The target was the bacterial ribonuclease VapC.

Target sequence: METSTTSDTVLGFDTGFFQRLYARDAQATTAWDDVRAERAVGAISCITLFELERLGLRGGVLPRDVAEGLVRSLPVTCRVVWLGADDGADRLHRAVRLAHGNGLAMADAIILTSLLDAGATTVYTTDSDFERYDGPVHVVQL

Starting nanobody, numbered sequentially along the chain: QVQLQESGGGLVQPGGSLRLSCAASGTIFSLNEMGWYRQAPGKERELVASIFLDFLITYAESVEGRFTISRDNVKNTLYLQMNSLKPEDTAMYYCRDFYTKSWGQGTQVTVSS

The predicted pose of the binder on its target:
Amino acid sequence: METSTTSDTVLGFDTGFFQRLYARDAQATTAWDDVRAERAVGAISCITLFELERLGLRGGVLPRDVAEGLVRSLPVTCRVVWLGADDGADRLHRAVRLAHGNGLAMADAIILTSLLDAGATTVYTTDSDFERYDGPVHVVQL
Amino acid sequence: QVQLQESGGGLVQPGGSLRLSCAASGTIFSLNEMGWYRQAPGKERELVASIFLDFLITYAESVEGRFTISRDNVKNTLYLQMNSLKPEDTAMYYCRDFYTKSWGQGTQVTVSS
Repeated sequence: METSTTSDTVLGFDTGFFQRLYARDAQATTAWDDVRAERAVGAISCITLFELERLGLRGGVLPRDVAEGLVRSLPVTCRVVWLGADDGADRLHRAVRLAHGNGLAMADAIILTSLLDAGATTVYTTDSDFERYDGPVHVVQL
Repeated sequence: QVQLQESGGGLVQPGGSLRLSCAASGTIFSLNEMGWYRQAPGKERELVASIFLDFLITYAESVEGRFTISRDNVKNTLYLQMNSLKPEDTAMYYCRDFYTKSWGQGTQVTVSS
């Protein structure tokens, strides 16, 4: 996917961000508007696509049709980091070290590693565990 | 490919109203991921109103309460109802399809005192 702007700012989003966006959280809405206005590039891990679809199937606070729409829309709207042959083993290696060093669960470590690889300087999350990471990224707890 | 054609701009006095239309043609899945932007002379293009899927409609702070975005999926047309217009609303207005990343050519709105 190719961006149409010269923006250097990349915002990382985890699954919880999209639940807060659905709930119309003010910070989430502002961040998403920055992506829509092309003031920033939105980035997600492919794991977030998996988790969003699963949440929709479970039938909780995220309706199934909204989750399906997100899964369809986000690969077009955002930079998606996939797990692939070209860099997949190295990305997983770095995710394992990040998980071990920061006490993160596997999914969180893959998500965070992916967002860093996408160039995110700010990460929006509902998961307080991301604050354990002490590297050069600004974590916004929603 | 989606083609977008705006209409409905014009000259209006402060306090007046206009309704902008954006006719979409070509390959389009829905009007659920569309927005209106504007660009005043010497300024950057700014997002004015947007629809994201079936749950989120947002407005720039400067137009909230005065502008309303809506759509007609039968006519494949996006609308921007603009009420209580002010001179600072003077700009070229563009519709955008976020899914295909397509832009219209724009329609001029001039609010003149």

All structures and outcomes here were computed, not measured, with each effect inferred by comparing predicted interfaces.

## Design 1: F55→W/F98→L

The mutations F55→W/F98→L were predicted to weaken binding relative to the starting nanobody, which remained the incumbent. In CDR2, F55 had rested against target L21, Y22 and V66 and made a backbone hydrogen bond to target R24, while F98 in CDR3 had lain against target R36. One side chain grew and the other lost its ring, but the variant could not be placed reliably, so neither could be singled out.

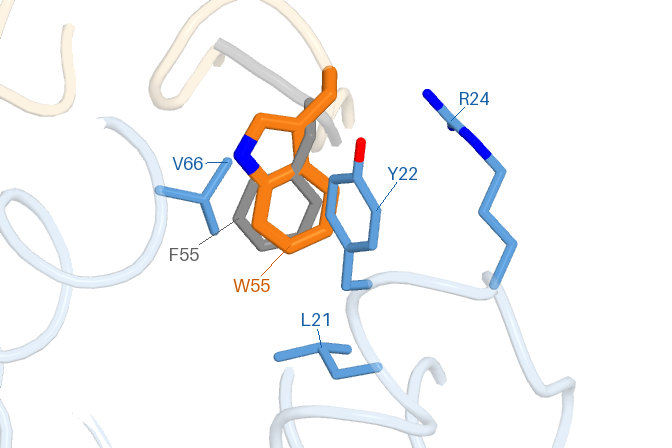
Binder F55→W beside target L21, Y22, R24 and V66, with the old side chain in gray, the new one in orange and target residues in blue. In every panel, a dashed line is a polar contact in that particular model; the text follows the consensus of the predictions, so the two can differ.

## Design 2: F52→L/D54→N/T58→S

The calculation disfavored F52→L/D54→N/T58→S, all in CDR2. F52 had contacted target L21, W32, R36 and L70, D54 had sat near the like charge of target D65, and T58 had both touched and hydrogen-bonded to target D33. Any relief of repulsion may have been outweighed by trimming two contacting side chains, although no dependable complex emerged to show this.

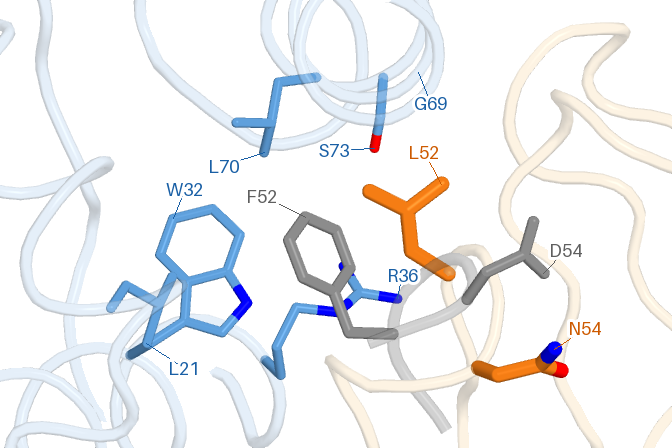
Binder F52→L/D54→N with target L21, W32, R36, G69, L70 and S73.

## Design 3: E33→K/F52→L/F55→W

Combining E33→K/F52→L/F55→W was expected to reduce affinity. E33 in CDR1 had hydrogen-bonded to target S73, and lysine reversed its charge on a face of the target bearing R36 and R72. Repulsion was plausible, but two hydrophobic CDR2 contacts changed as well and the binding mode was unresolved.

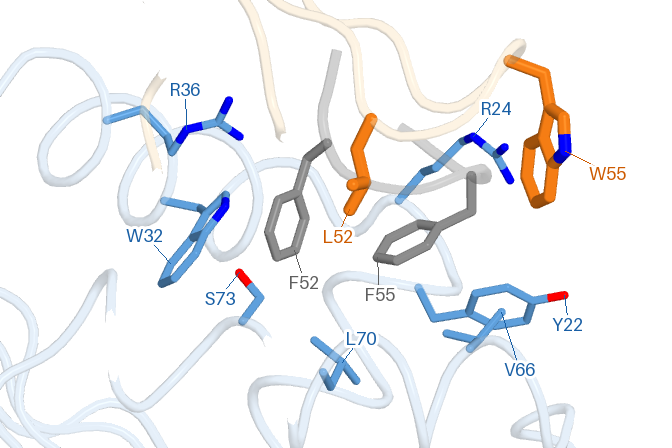
Binder F52→L/F55→W laid onto the earlier design's pose, with target Y22, R24, W32, R36, V66, L70 and S73.

## Design 4: F55→Y/L56→E/R96→K

With F55→Y/L56→E/R96→K, the nanobody was expected to be a much weaker binder. F55 and L56 had both leaned on target L21, and R96 in CDR3 had formed a salt bridge with target E38. Lysine kept the positive charge, whereas the CDR2 mutations brought a hydroxyl and a carboxylate to a nonpolar patch. The cost of burying these groups was a possible cause, with no reliable structure to confirm it.

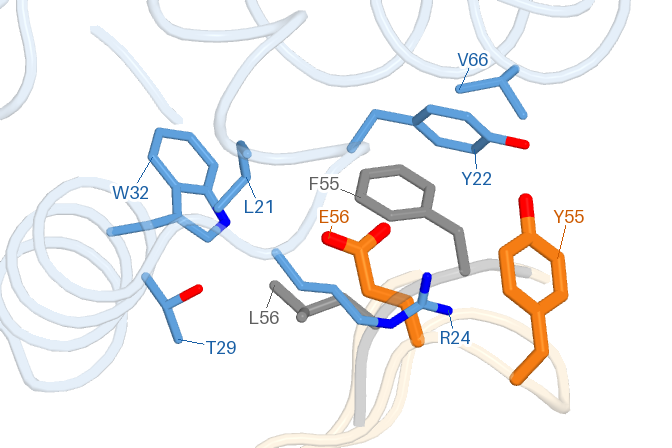
Binder F55→Y/L56→E superposed on the earlier design's pose, with target L21, Y22, R24, T29, W32 and V66.

## Design 5: Y99→S

The single mutation Y99→S was predicted to be deleterious. The CDR3 tyrosine had packed against target V76, and the model could not position the serine variant with confidence. Serine was probably too short to reach the target helix.

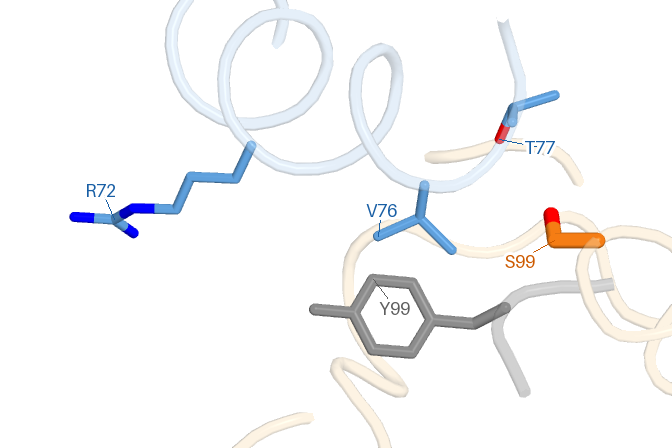
Binder Y99→S near target R72, V76 and T77.

## Design 6: S30→K

S30→K in CDR1 was favored by the calculation and gave a new incumbent. Neither serine nor lysine made a persistent contact with the target. In the framework, Y37 lost its hydrogen bond to the backbone of target R36, and L47 lost contact with target R36 and A37. The contacts did not explain the gain.

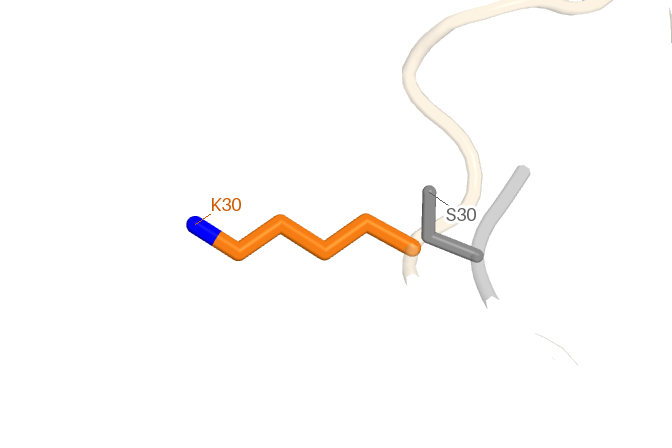
Binder S30→K, with no target residue close enough to be drawn.

## Design 7: F52→L/F55→W/Y99→Q

Added to the K30 incumbent, F52→L/F55→W/Y99→Q was predicted to strengthen binding, and all three mutations were carried forward. The binder shifted on the target. L52 lay against target G69 and L70, giving up the phenylalanine's contacts with L21, W32 and R36. W55 kept the interactions of F55 and extended its larger ring to target L70. Where Y99 had covered target R72, S73 and V76, Q99 lay along R72 and hydrogen-bonded to its backbone.

CDR1 also engaged more fully: L31 packed against target R72, N32 hydrogen-bonded to it, and E33 formed a salt bridge with target R36. Binder I51 lost its backbone hydrogen bond to R36, and binder L53 left G69 and L70. The same L52/W55 pair had been disfavored in design 3, suggesting that its value depended on context, such as retaining E33 or adding K30 or Q99.

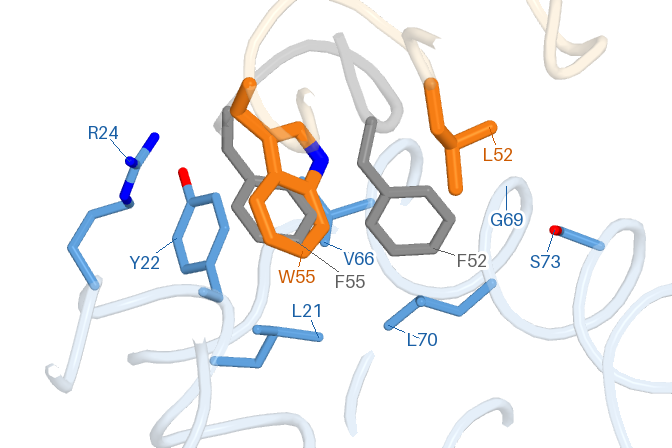
Binder F52→L/F55→W with target L21, Y22, R24, V66, G69, L70 and S73.

## Design 8: L31→R

L31→R was predicted to be neutral and was not retained. The CDR1 leucine had touched target E68 and R72, whereas arginine placed a like charge near R72. Binder L52 lost contact with target G69 and L70, and W55 lost its backbone hydrogen bond to target R24. The contacts left it unclear why these changes cost so little.

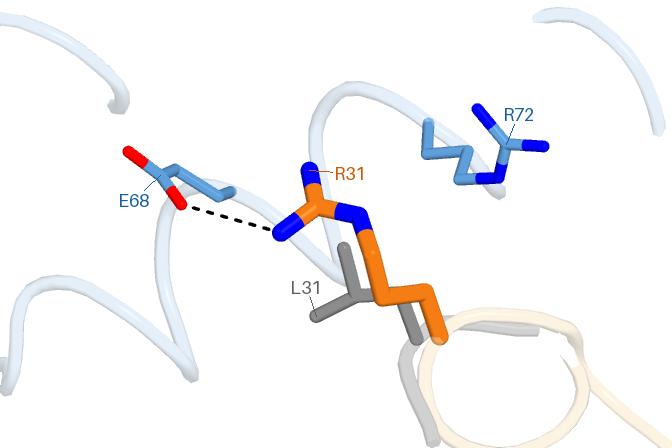
Binder L31→R beside target E68 and R72.

## Design 9: L53→K/W55→F

The pair L53→K/W55→F was expected to reduce affinity sharply. L53 had rested on target V66, part of the hydrophobic patch that W55 covered along with L21, Y22 and L70. A charge at one position and a smaller ring at the other may together have undermined this packing, though no credible pose was obtained.

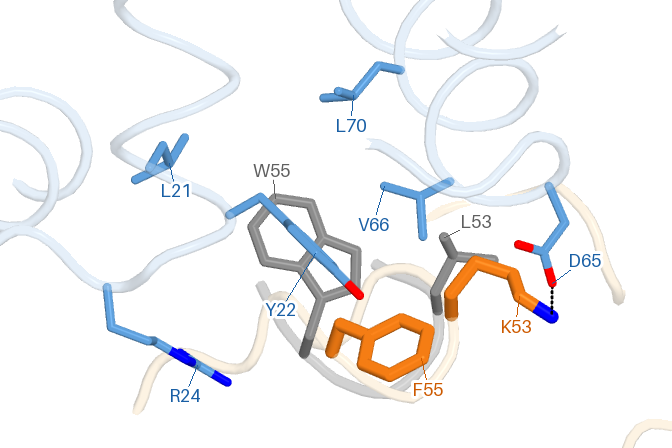
Binder L53→K/W55→F with target L21, Y22, R24, D65, V66 and L70.

## Design 10: W55→F/F98→L/Q99→Y

W55→F/F98→L/Q99→Y was disfavored relative to the incumbent. F55 reached only target Y22 and V66, losing L21, L70 and the backbone hydrogen bond to R24. L98 did not maintain the phenylalanine's contact with target R36, and Y99 touched target R72 without the glutamine's hydrogen bond. Binder L47 and S50 also came away from R36, and T58 lost its hydrogen bond to target D33. The interface thinned at several points, so no one mutation could be held responsible.

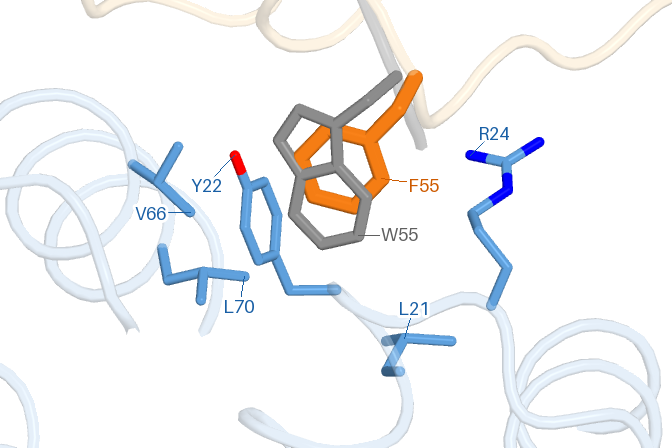
Binder W55→F with target L21, Y22, R24, V66 and L70.

## Design 11: L53→D

On its own, L53→D was predicted to be strongly deleterious. It replaced the leucine touching target V66 with a carboxylate, and the complex could no longer be modelled reliably. Together with design 9, this suggested that charge of either sign suited this nonpolar spot poorly. Nearby target D65 may additionally have repelled the aspartate.

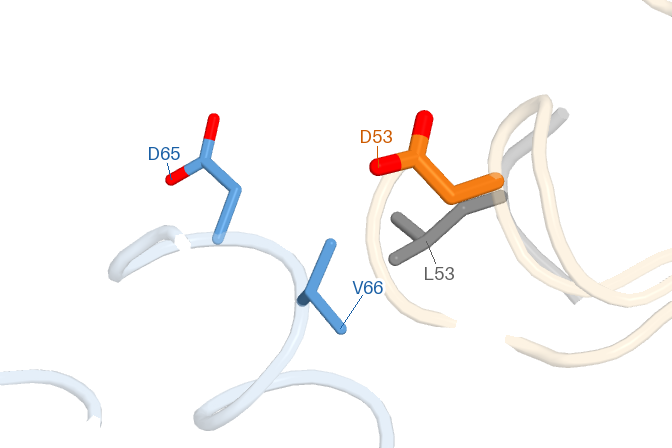
Binder L53→D near target D65 and V66.

## Design 12: N32→Q/E33→N/L56→W

The calculation heavily disfavored N32→Q/E33→N/L56→W. N32 had hydrogen-bonded to target R72, E33 had paired with target R36 and hydrogen-bonded to S73, and L56 had fitted against target L21 and W32. The mutations lengthened the first side chain, removed the charge of the second and greatly enlarged the third. With the binder's placement uncertain, any of them could have been responsible.

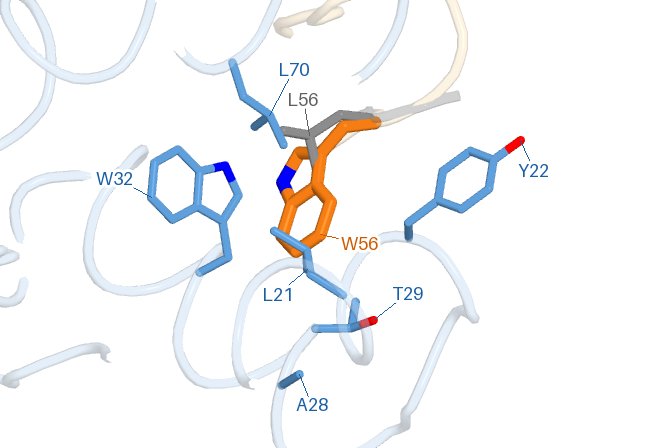
Binder L56→W laid onto the earlier design's pose, with target L21, Y22, A28, T29, W32 and L70.

## Design 13: L56→M/F98→W

L56→M/F98→W was predicted to weaken binding substantially. Both positions stayed hydrophobic, but a flexible chain replaced the branched leucine against target L21 and W32, and a bulkier ring replaced the phenylalanine against target R36. Shape may therefore have mattered as well as hydrophobicity, although the model offered no trustworthy arrangement to inspect.

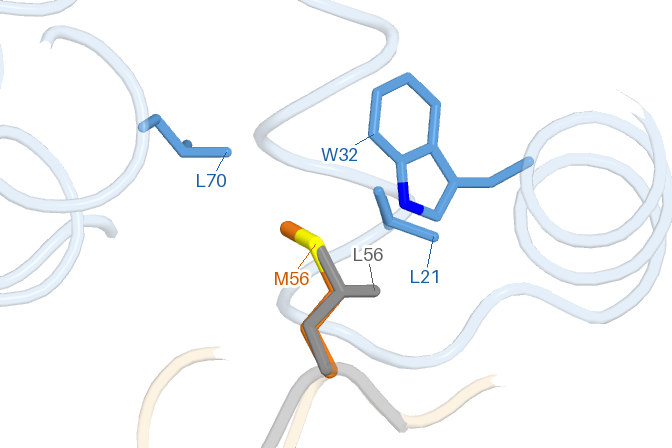
Binder L56→M with target L21, W32 and L70.

## Design 14: L52→V

The L52→V variant was expected to be a far weaker binder. Leucine had packed against target G69 and L70, and no well-defined complex was found with valine. The shorter, β-branched side chain may have fitted this helical surface poorly or altered the conformation of CDR2.

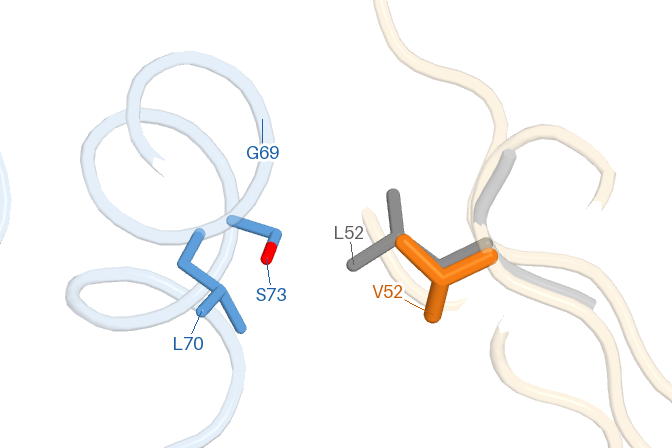
Binder L52→V near target G69, L70 and S73.

## Design 15: L52→S/F98→W

L52→S/F98→W was predicted to be deleterious, and the incumbent stood. In a shifted pose, S52 hydrogen-bonded to target W32 and touched R36 instead of G69 and L70, while W98 kept the contact with target R36 and added E38. Binder Y37 regained its hydrogen bond to the R36 backbone, and binder L53 met target W32 and L70. However, L31 and N32 released target R72, and S50 left R36. The new contacts apparently did not make up for those lost.

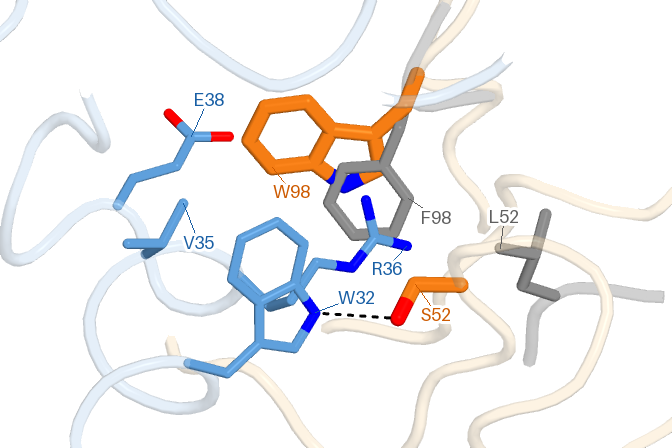
Binder L52→S/F98→W with target W32, V35, R36 and E38, the old binder laid onto the new pose.

## Design 16: I28→D/F98→L

I28→D/F98→L was expected to enhance affinity greatly, and this design became the incumbent. In CDR1, I28 had only grazed target R72, whereas D28 formed a salt bridge with it. L98 packed against target R36, as F98 had. The gain came despite L52 losing contact with target G69 and L70, and L53 with V66. The new charge pair was the likeliest explanation, since F98→L had also appeared in two disfavored designs, but neither mutation was tested alone.

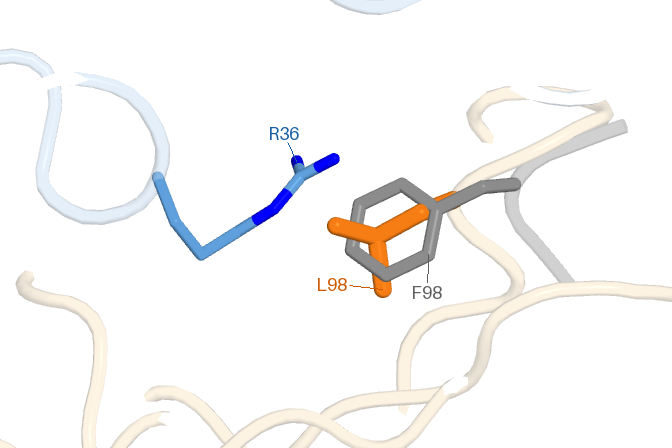
Binder F98→L beside target R36.

## The final design and the target's preferences

The best design overall was design 16, carrying I28→D/S30→K/F52→L/F55→W/F98→L/Y99→Q. It had a confidently modelled interface and was predicted to bind much more strongly than the starting nanobody.

Final sequence: QVQLQESGGGLVQPGGSLRLSCAASGTDFKLNEMGWYRQAPGKERELVASILLDWLITYAESVEGRFTISRDNVKNTLYLQMNSLKPEDTAMYYCRDLQTKSWGQGTQVTVSS

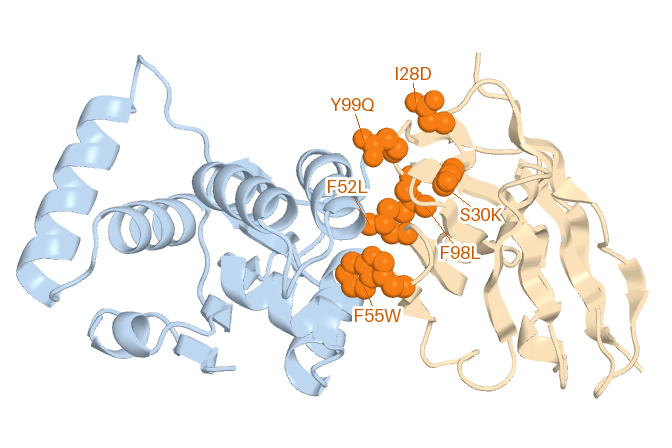
The final complex, with the target in pale blue, the binder in pale orange and side chains that differ from the start as orange spheres.

The predictions favored a binder that engaged two target arginines with acidic residues and close packing. Target R72 was met by a salt bridge from D28, hydrogen bonds from N32 and Q99, and packing from L31. Target R36 paired with E33, which also hydrogen-bonded to S73, and was flanked by L47, S50, T58 and L98. T58 added a hydrogen bond to target D33. The target's hydrophobic patch called for nonpolar side chains, with a large aromatic, W55, across L21, Y22, V66 and L70, and L56 against L21 and W32.

The clearest mutations to avoid, each disfavored alone, were aspartate at binder position 53, valine at 52 and serine at 99. Leucine thus remained the preferred choice at 52 and 53, even though neither kept its contacts in the final model. Removing the acid at 33, replacing L56, returning W55 to phenylalanine and enlarging position 98 to tryptophan were also disfavored, but only in combination with other mutations.